# Substitutions in a minibinder against a PqqD family chaperone

The target is a PqqD family peptide modification chaperone from Bacteroidota.

Target sequence: MVGFFQRRRILKNTSALDLIPIRIHEHIIADNGNVTILVPKFKNERFSRFFIPANRSKFISIFLDEPGTAVWLAMDGTKSVGTICKELSESLGEKIYPAEERVVKFLSGLYHNKHITFRQIE

Starting minibinder: MSKKEKKLEELKNNGIISEDQYMVFKILLPPAEYAPDQKMKVEVDGKIYTPEDLKKGKIPLLEQ

Predicted complex (target, then binder):
Amino acid sequence: MVGFFQRRRILKNTSALDLIPIRIHEHIIADNGNVTILVPKFKNERFSRFFIPANRSKFISIFLDEPGTAVWLAMDGTKSVGTICKELSESLGEKIYPAEERVVKFLSGLYHNKHITFRQIE
Amino acid sequence: MSKKEKKLEELKNNGIISEDQYMVFKILLPPAEYAPDQKMKVEVDGKIYTPEDLKKGKIPLLEQ
Repeated sequence: MVGFFQRRRILKNTSALDLIPIRIHEHIIADNGNVTILVPKFKNERFSRFFIPANRSKFISIFLDEPGTAVWLAMDGTKSVGTICKELSESLGEKIYPAEERVVKFLSGLYHNKHITFRQIE
Repeated sequence: MSKKEKKLEELKNNGIISEDQYMVFKILLPPAEYAPDQKMKVEVDGKIYTPEDLKKGKIPLLEQ
């Protein structure tokens, strides 16, 4: 894993479109076809088995809409943000327009909250 | 850490919001505002929160 200062330098000097996003969390597909991201309440799931009562959820659920679902599923660990934007512009059209601005902002939020990383800084 | 994240942490530490609310409200802060037309909802222990709940002052003392 790349250290804090090196991560900042890489992200400052790399175009957002060239980054390759990587999911950190598992997800499920809800009945409506949209992704629900399963965010662990604790960083170490081994300890969470000992400290969370059985009747309490171990996860926070993030319910994505159709465009967010498409972005999340497009992250296969190999495609750049730019490639994802091009593919989703073709499949979603106006629903994600302007794709580069919306996808970059969405992924920036996911990264800030530690739901994704990027290959260049993993 | 942003100014709003630090305020949320203070509210949690002072017992004004729960740990679960703190985790959820962190997720709903500005990245959700910067993702227009993406209607994100966050659920914990059967309670659903939206970015609109945050904006409508459902969290007292949180600054813009």

Every structure here is a computational prediction, and every outcome is calculated from the modelled interface rather than measured.

## Step 1: Y34E

Y34E comes out behind the starting design in the prediction. The tyrosine, in the binder's second helix, only grazes target K105. A glutamate could in principle pair with that lysine, but the variant cannot be placed reliably on the target, so its contacts offer no explanation. The starting design remains the current lead.

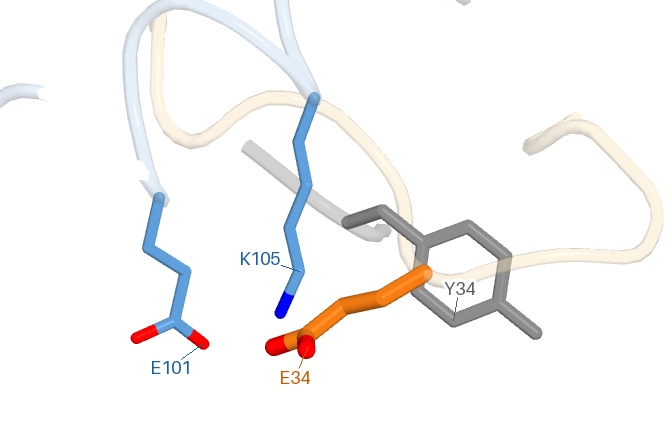
Y34E laid onto the earlier pose, with the old side chain gray, the new one orange, and target E101 and K105 blue. Dashes in these pictures mark polar contacts in a single prediction; the discussion ignores those that don't recur across predictions.

## Step 2: V42M

With V42M, the design falls far behind the current lead. The valine sits in the binder's first strand, just brushing target I60, S61 and I62. Trading a compact, strand-favoring residue for a long, flexible one may unsettle this segment, though the variant's position is too uncertain to tell. Valine stays.

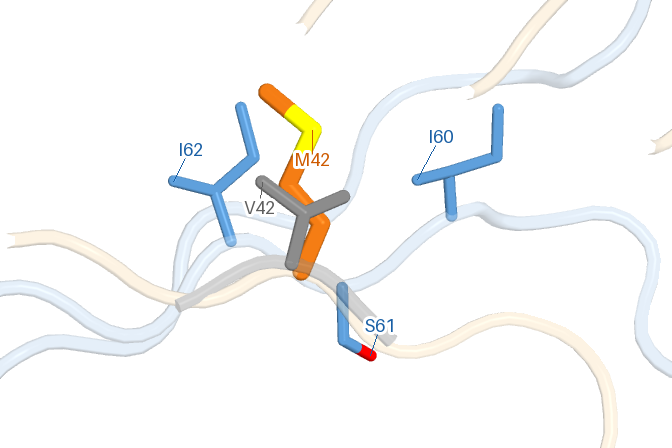
V42M beside target I60, S61 and I62.

## Step 3: Q38F

The prediction puts Q38F far ahead. In the binder loop after the second helix, glutamine rests only against target F106. Phenylalanine keeps that contact and also reaches target P67, G68, I96 and R102, apparently filling a largely nonpolar pocket that suits a ring better than an amide.

Nearby, binder Y34 settles against target S108 and H112, and binder P36 meets target F106, although binder V24 and I27 lose touch with target I60 and H115, respectively. Q38F is carried forward as the current lead.

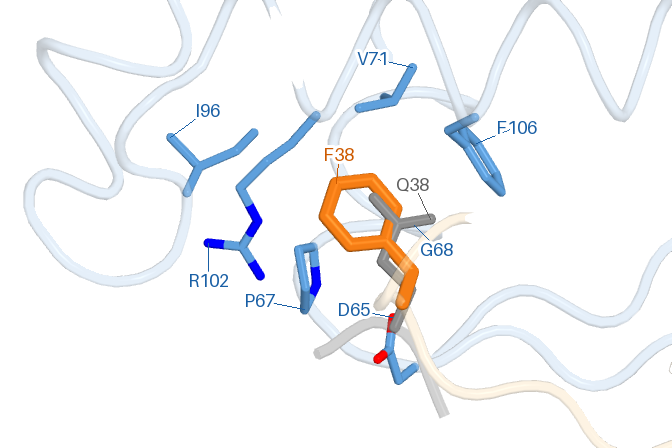
Q38F among target D65, P67, G68, V71, I96, R102 and F106.

## Step 4: P30A

P30A trails the current lead and is dropped. The proline, in the binder's second helix, has no consistent partner, whereas alanine lies against target G109. Other contacts appear too, but binder Y34 leaves target S108 and H112, and binder P36 leaves target F106. The proline may therefore help by shaping the helix so that its neighbors sit well.

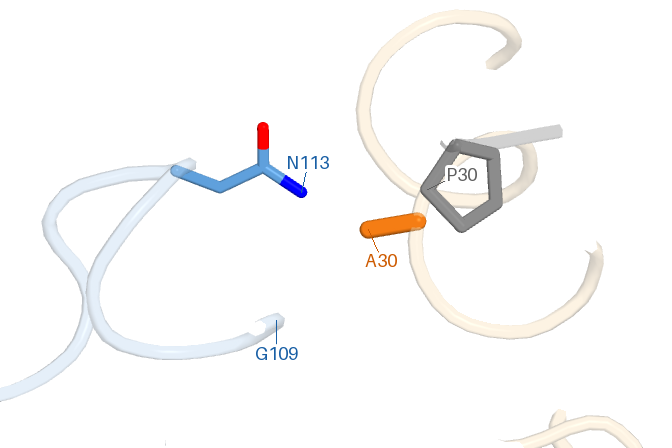
P30A near target G109 and N113.

## Step 5: Y34N

Y34N lands far behind in the prediction. In the current lead, the binder's tyrosine lies across S108, G109 and H112 on a target helix; asparagine merely skims target K105. More distant contacts go as well, including binder I48 with target F63. Both smaller polar replacements have fared poorly here, suggesting that this surface favors a broad ring. Tyrosine is retained.

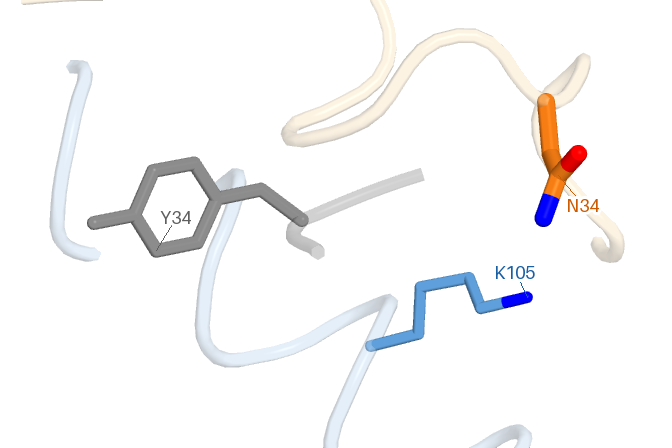
Y34N near target K105, with the old binder laid onto the new pose.

## Step 6: D37E

D37E comes out behind by a wide margin. The aspartate in the binder loop forms a salt bridge with target R102, while glutamate, one methylene longer, pairs with target K105 instead. The whole binder shifts: its D20 trades target K41 for R7, and its E5 loses a hydrogen bond to target H112. Since the charge is unchanged, reach seems to be what matters. Aspartate stays.

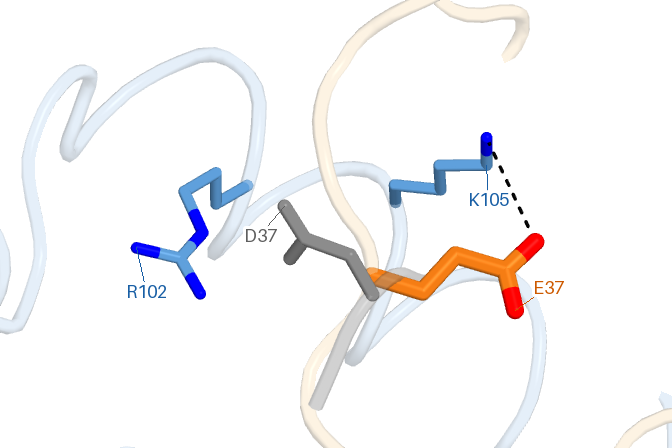
D37E with target R102 and K105.

## Step 7: I27M

The I27M variant finishes far behind the current lead and is set aside. From the binder's second helix, isoleucine touches target I62; methionine extends to target V39, I60 and H115 as well. That wider footprint does not explain the result. The cost may lie elsewhere, since binder K26 loses its backbone hydrogen bond to target N113, and binder M40 withdraws from target L64 and F106.

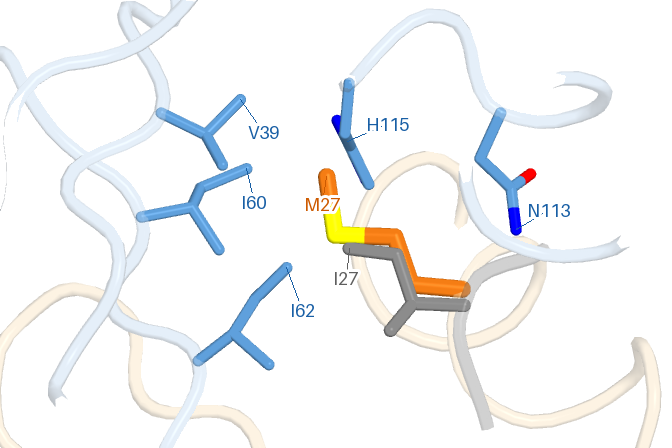
I27M among target V39, I60, I62, N113 and H115.

## Step 8: F38I

F38I leaves the design behind in the prediction. Isoleucine still meets target P67, R102 and F106 but misses G68 and I96, and binder Y34 loses its seat on the target helix. Hydrophobicity alone seems insufficient, with the shorter, branched side chain filling the pocket less completely. The current lead keeps phenylalanine.

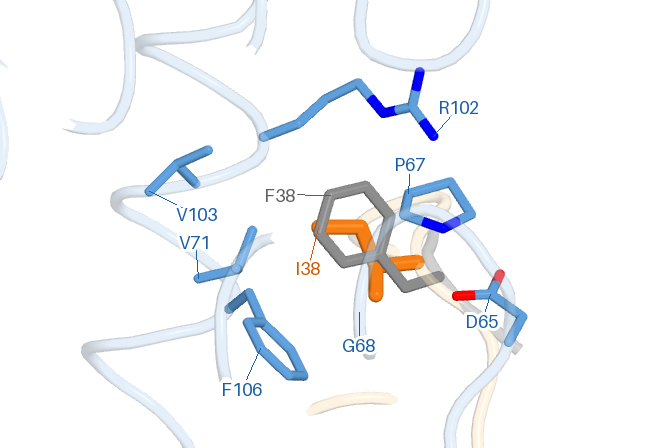
F38I with surrounding target residues, including P67, G68, R102 and F106.

## Step 9: I27Y

I27Y drops the design a long way behind. The binder's contact from this position to target I62 disappears, and the tyrosine instead makes a backbone hydrogen bond to target N113. Binder K26 loses its own bond to that residue, and binder E5 parts from target H112. Taken with I27M, this suggests that compact isoleucine seats the helix better than longer side chains do, and it stays.

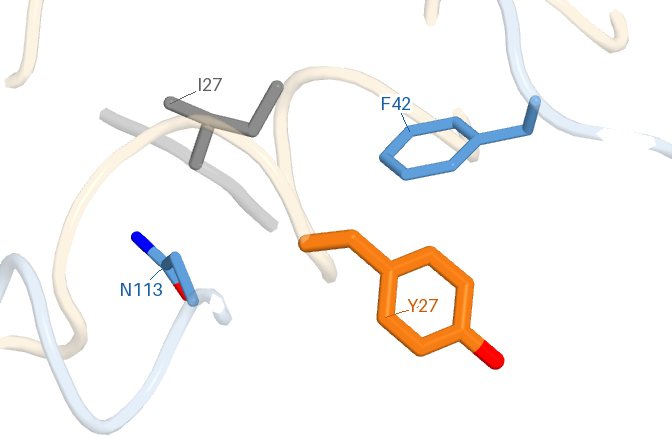
I27Y near target F42 and N113, with the old binder laid onto the new pose.

## Step 10: D20H

In the prediction, D20H falls behind the current lead. The aspartate on the binder's second helix forms salt bridges with target K41 and R56. Histidine, mostly uncharged at neutral pH, just leans on that lysine, and binder D45 also loses its hydrogen bond to the backbone of target S57. This basic patch probably needs a negative partner. The substitution is discarded.

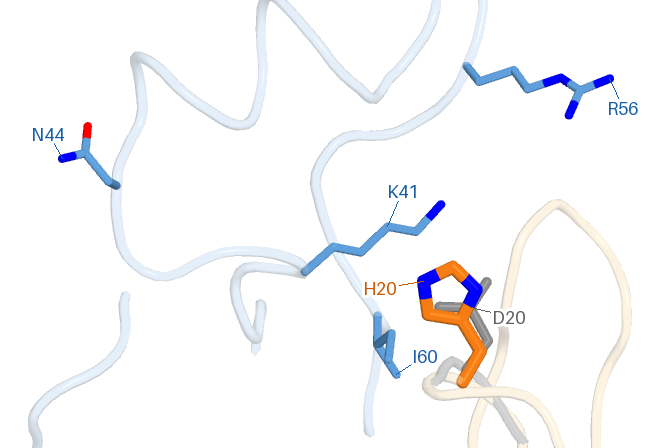
D20H beside target K41, N44, R56 and I60.

## Step 11: D45H

D45H also comes out behind. From the loop after the binder's first strand, aspartate pairs with target K41 and R56 and hydrogen-bonds to the backbone of target S57. Histidine offers only a hydrogen bond to target K41. Lost charge pairing at the same patch is again the likely reason, and aspartate remains.

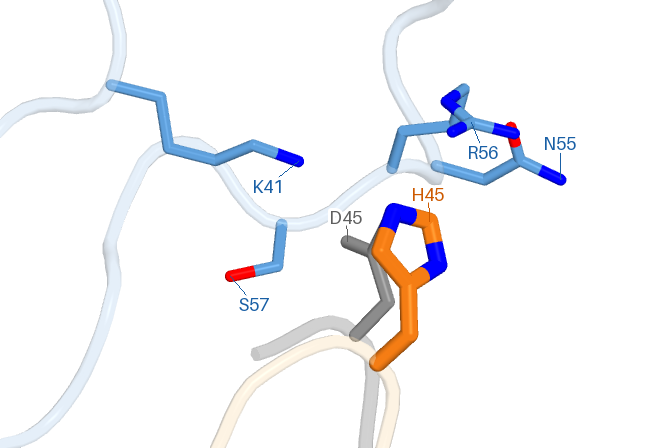
D45H beside target K41, N55, R56 and S57.

## Step 12: P31M

P31M moves ahead of the current lead in the prediction. The proline in the binder's second helix scarcely reaches target H112, whereas methionine lies against target F106, G109 and L110. Its flexible, nonpolar side chain plausibly exploits the room left by the glycine to reach the hydrophobic residues around it.

Binder I27 gains contact with target I60, and binder P30 with target H112, while binder M40 gives up target L64 and F106. The current lead now carries P31M+Q38F.

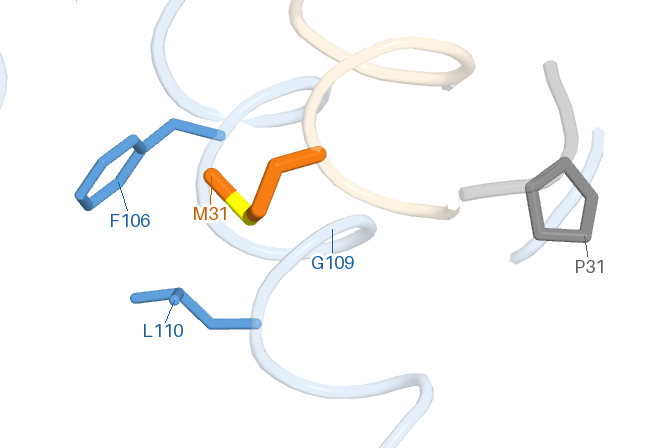
P31M with target F106, G109 and L110, the old binder laid onto the new pose.

## Step 13: A35F

A35F ends up far behind. At this binder loop position, alanine and phenylalanine both touch only target K105, so the added ring finds no new partner. Meanwhile, binder Y34 loses target H112 and binder I48 loses target F63. The bulk may disturb the fit, though these changes hardly account for so large a setback. Alanine is kept.

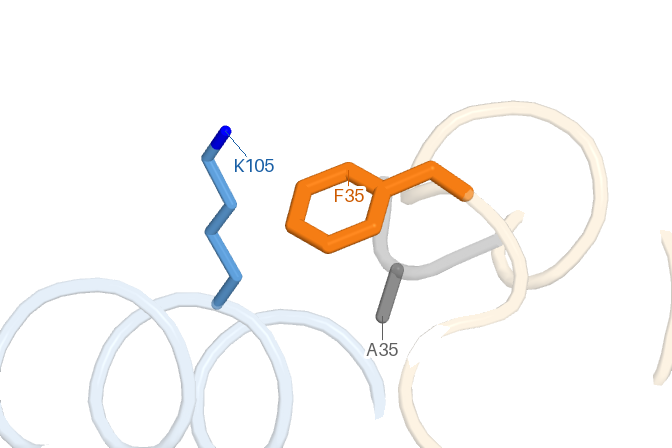
A35F near target K105, with the old binder laid onto the new pose.

## Step 14: M31R

The prediction places M31R far behind the current lead. Where the binder's methionine covers target F106, G109 and L110, arginine makes only glancing contact with F106. Binder I27 and P30 also lose the contacts they gained in step 12. A charged tip is probably unwelcome on this nonpolar patch, so length alone seems no substitute for methionine, which stays.

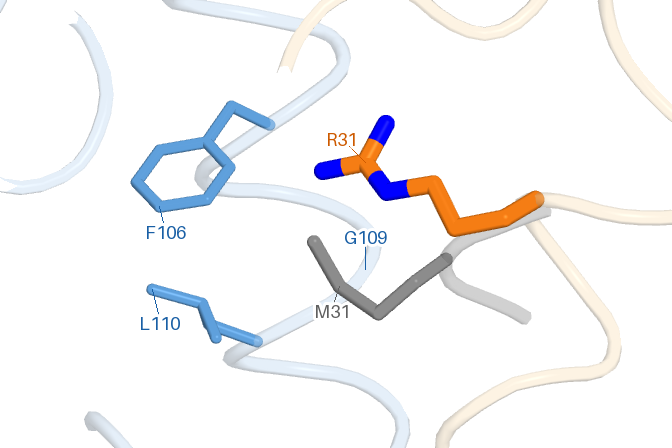
M31R with target F106, G109 and L110.

## Step 15: F38Q

F38Q, which restores the starting residue, comes out far behind. Glutamine again touches only target F106, giving up P67, G68, I96 and R102. The ring's predicted advantage thus holds with binder M31 in place, and the reversal is not carried forward.

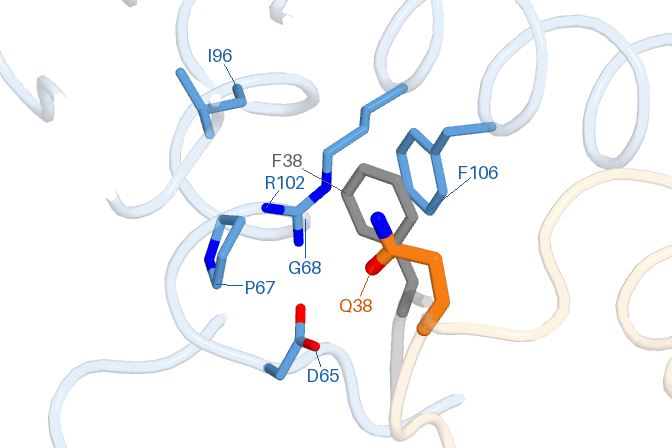
F38Q among target D65, P67, G68, I96, R102 and F106.

## Step 16: F38W

F38W finishes behind the current lead. Tryptophan keeps target P67, G68, R102 and F106 and adds a hydrogen bond to the R102 backbone. However, it misses target I96, and the main-chain hydrogen bond between binder K39 and target D65 is lost. The larger ring may fit only by displacing the adjacent backbone. Phenylalanine remains.

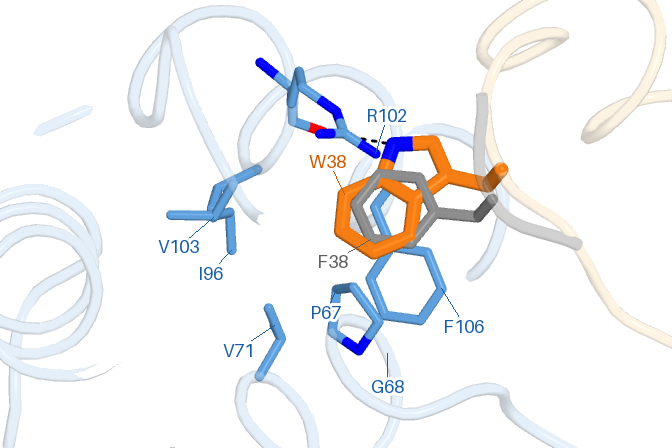
F38W with surrounding target residues, including P67, G68, I96, R102 and F106.

## The final design and what the target favors

The best design carries P31M+Q38F. It comes out far ahead of the start, and its interface is predicted with confidence.

Final sequence: MSKKEKKLEELKNNGIISEDQYMVFKILLPMAEYAPDFKMKVEVDGKIYTPEDLKKGKIPLLEQ

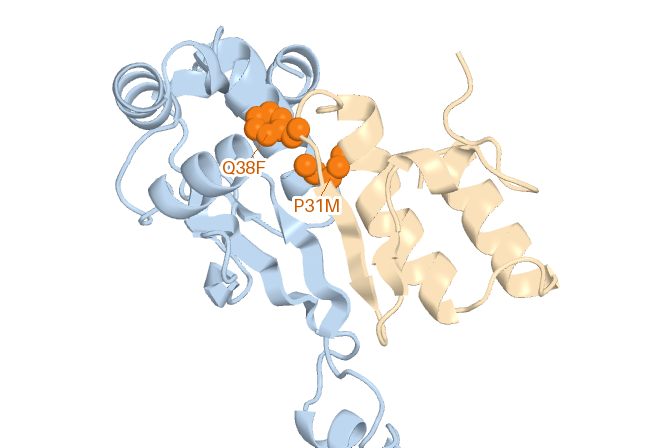
The final complex, with the target pale blue, the binder pale orange and the side chains changed by P31M+Q38F as orange spheres.

The predictions favor well-fitted nonpolar side chains around target F106. At binder position 38, phenylalanine suits the pocket formed with target P67, G68, I96 and R102 better than isoleucine or tryptophan, and far better than glutamine. At binder position 31, they prefer methionine against target F106, G109 and L110. Along the same binder helix, they favor keeping I27 against target I60 and I62, P30 beside target H112, and the Y34 ring over target S108, G109 and H112.

In the model, binder K39, K41 and E43 pair backbone to backbone with target D65, F63 and S61, respectively; within that binder stretch, valine is preferred to methionine at 42, though the reason is uncertain. The predictions also favor aspartates at binder positions 20 and 45, facing the basic patch of target K41 and R56, and aspartate over glutamate at 37.

On this computed evidence, a binder should avoid losing those negative charges, placing arginine at 31, swapping the ring at 34 or 38 for a smaller polar group, or putting longer side chains at 27 and 35.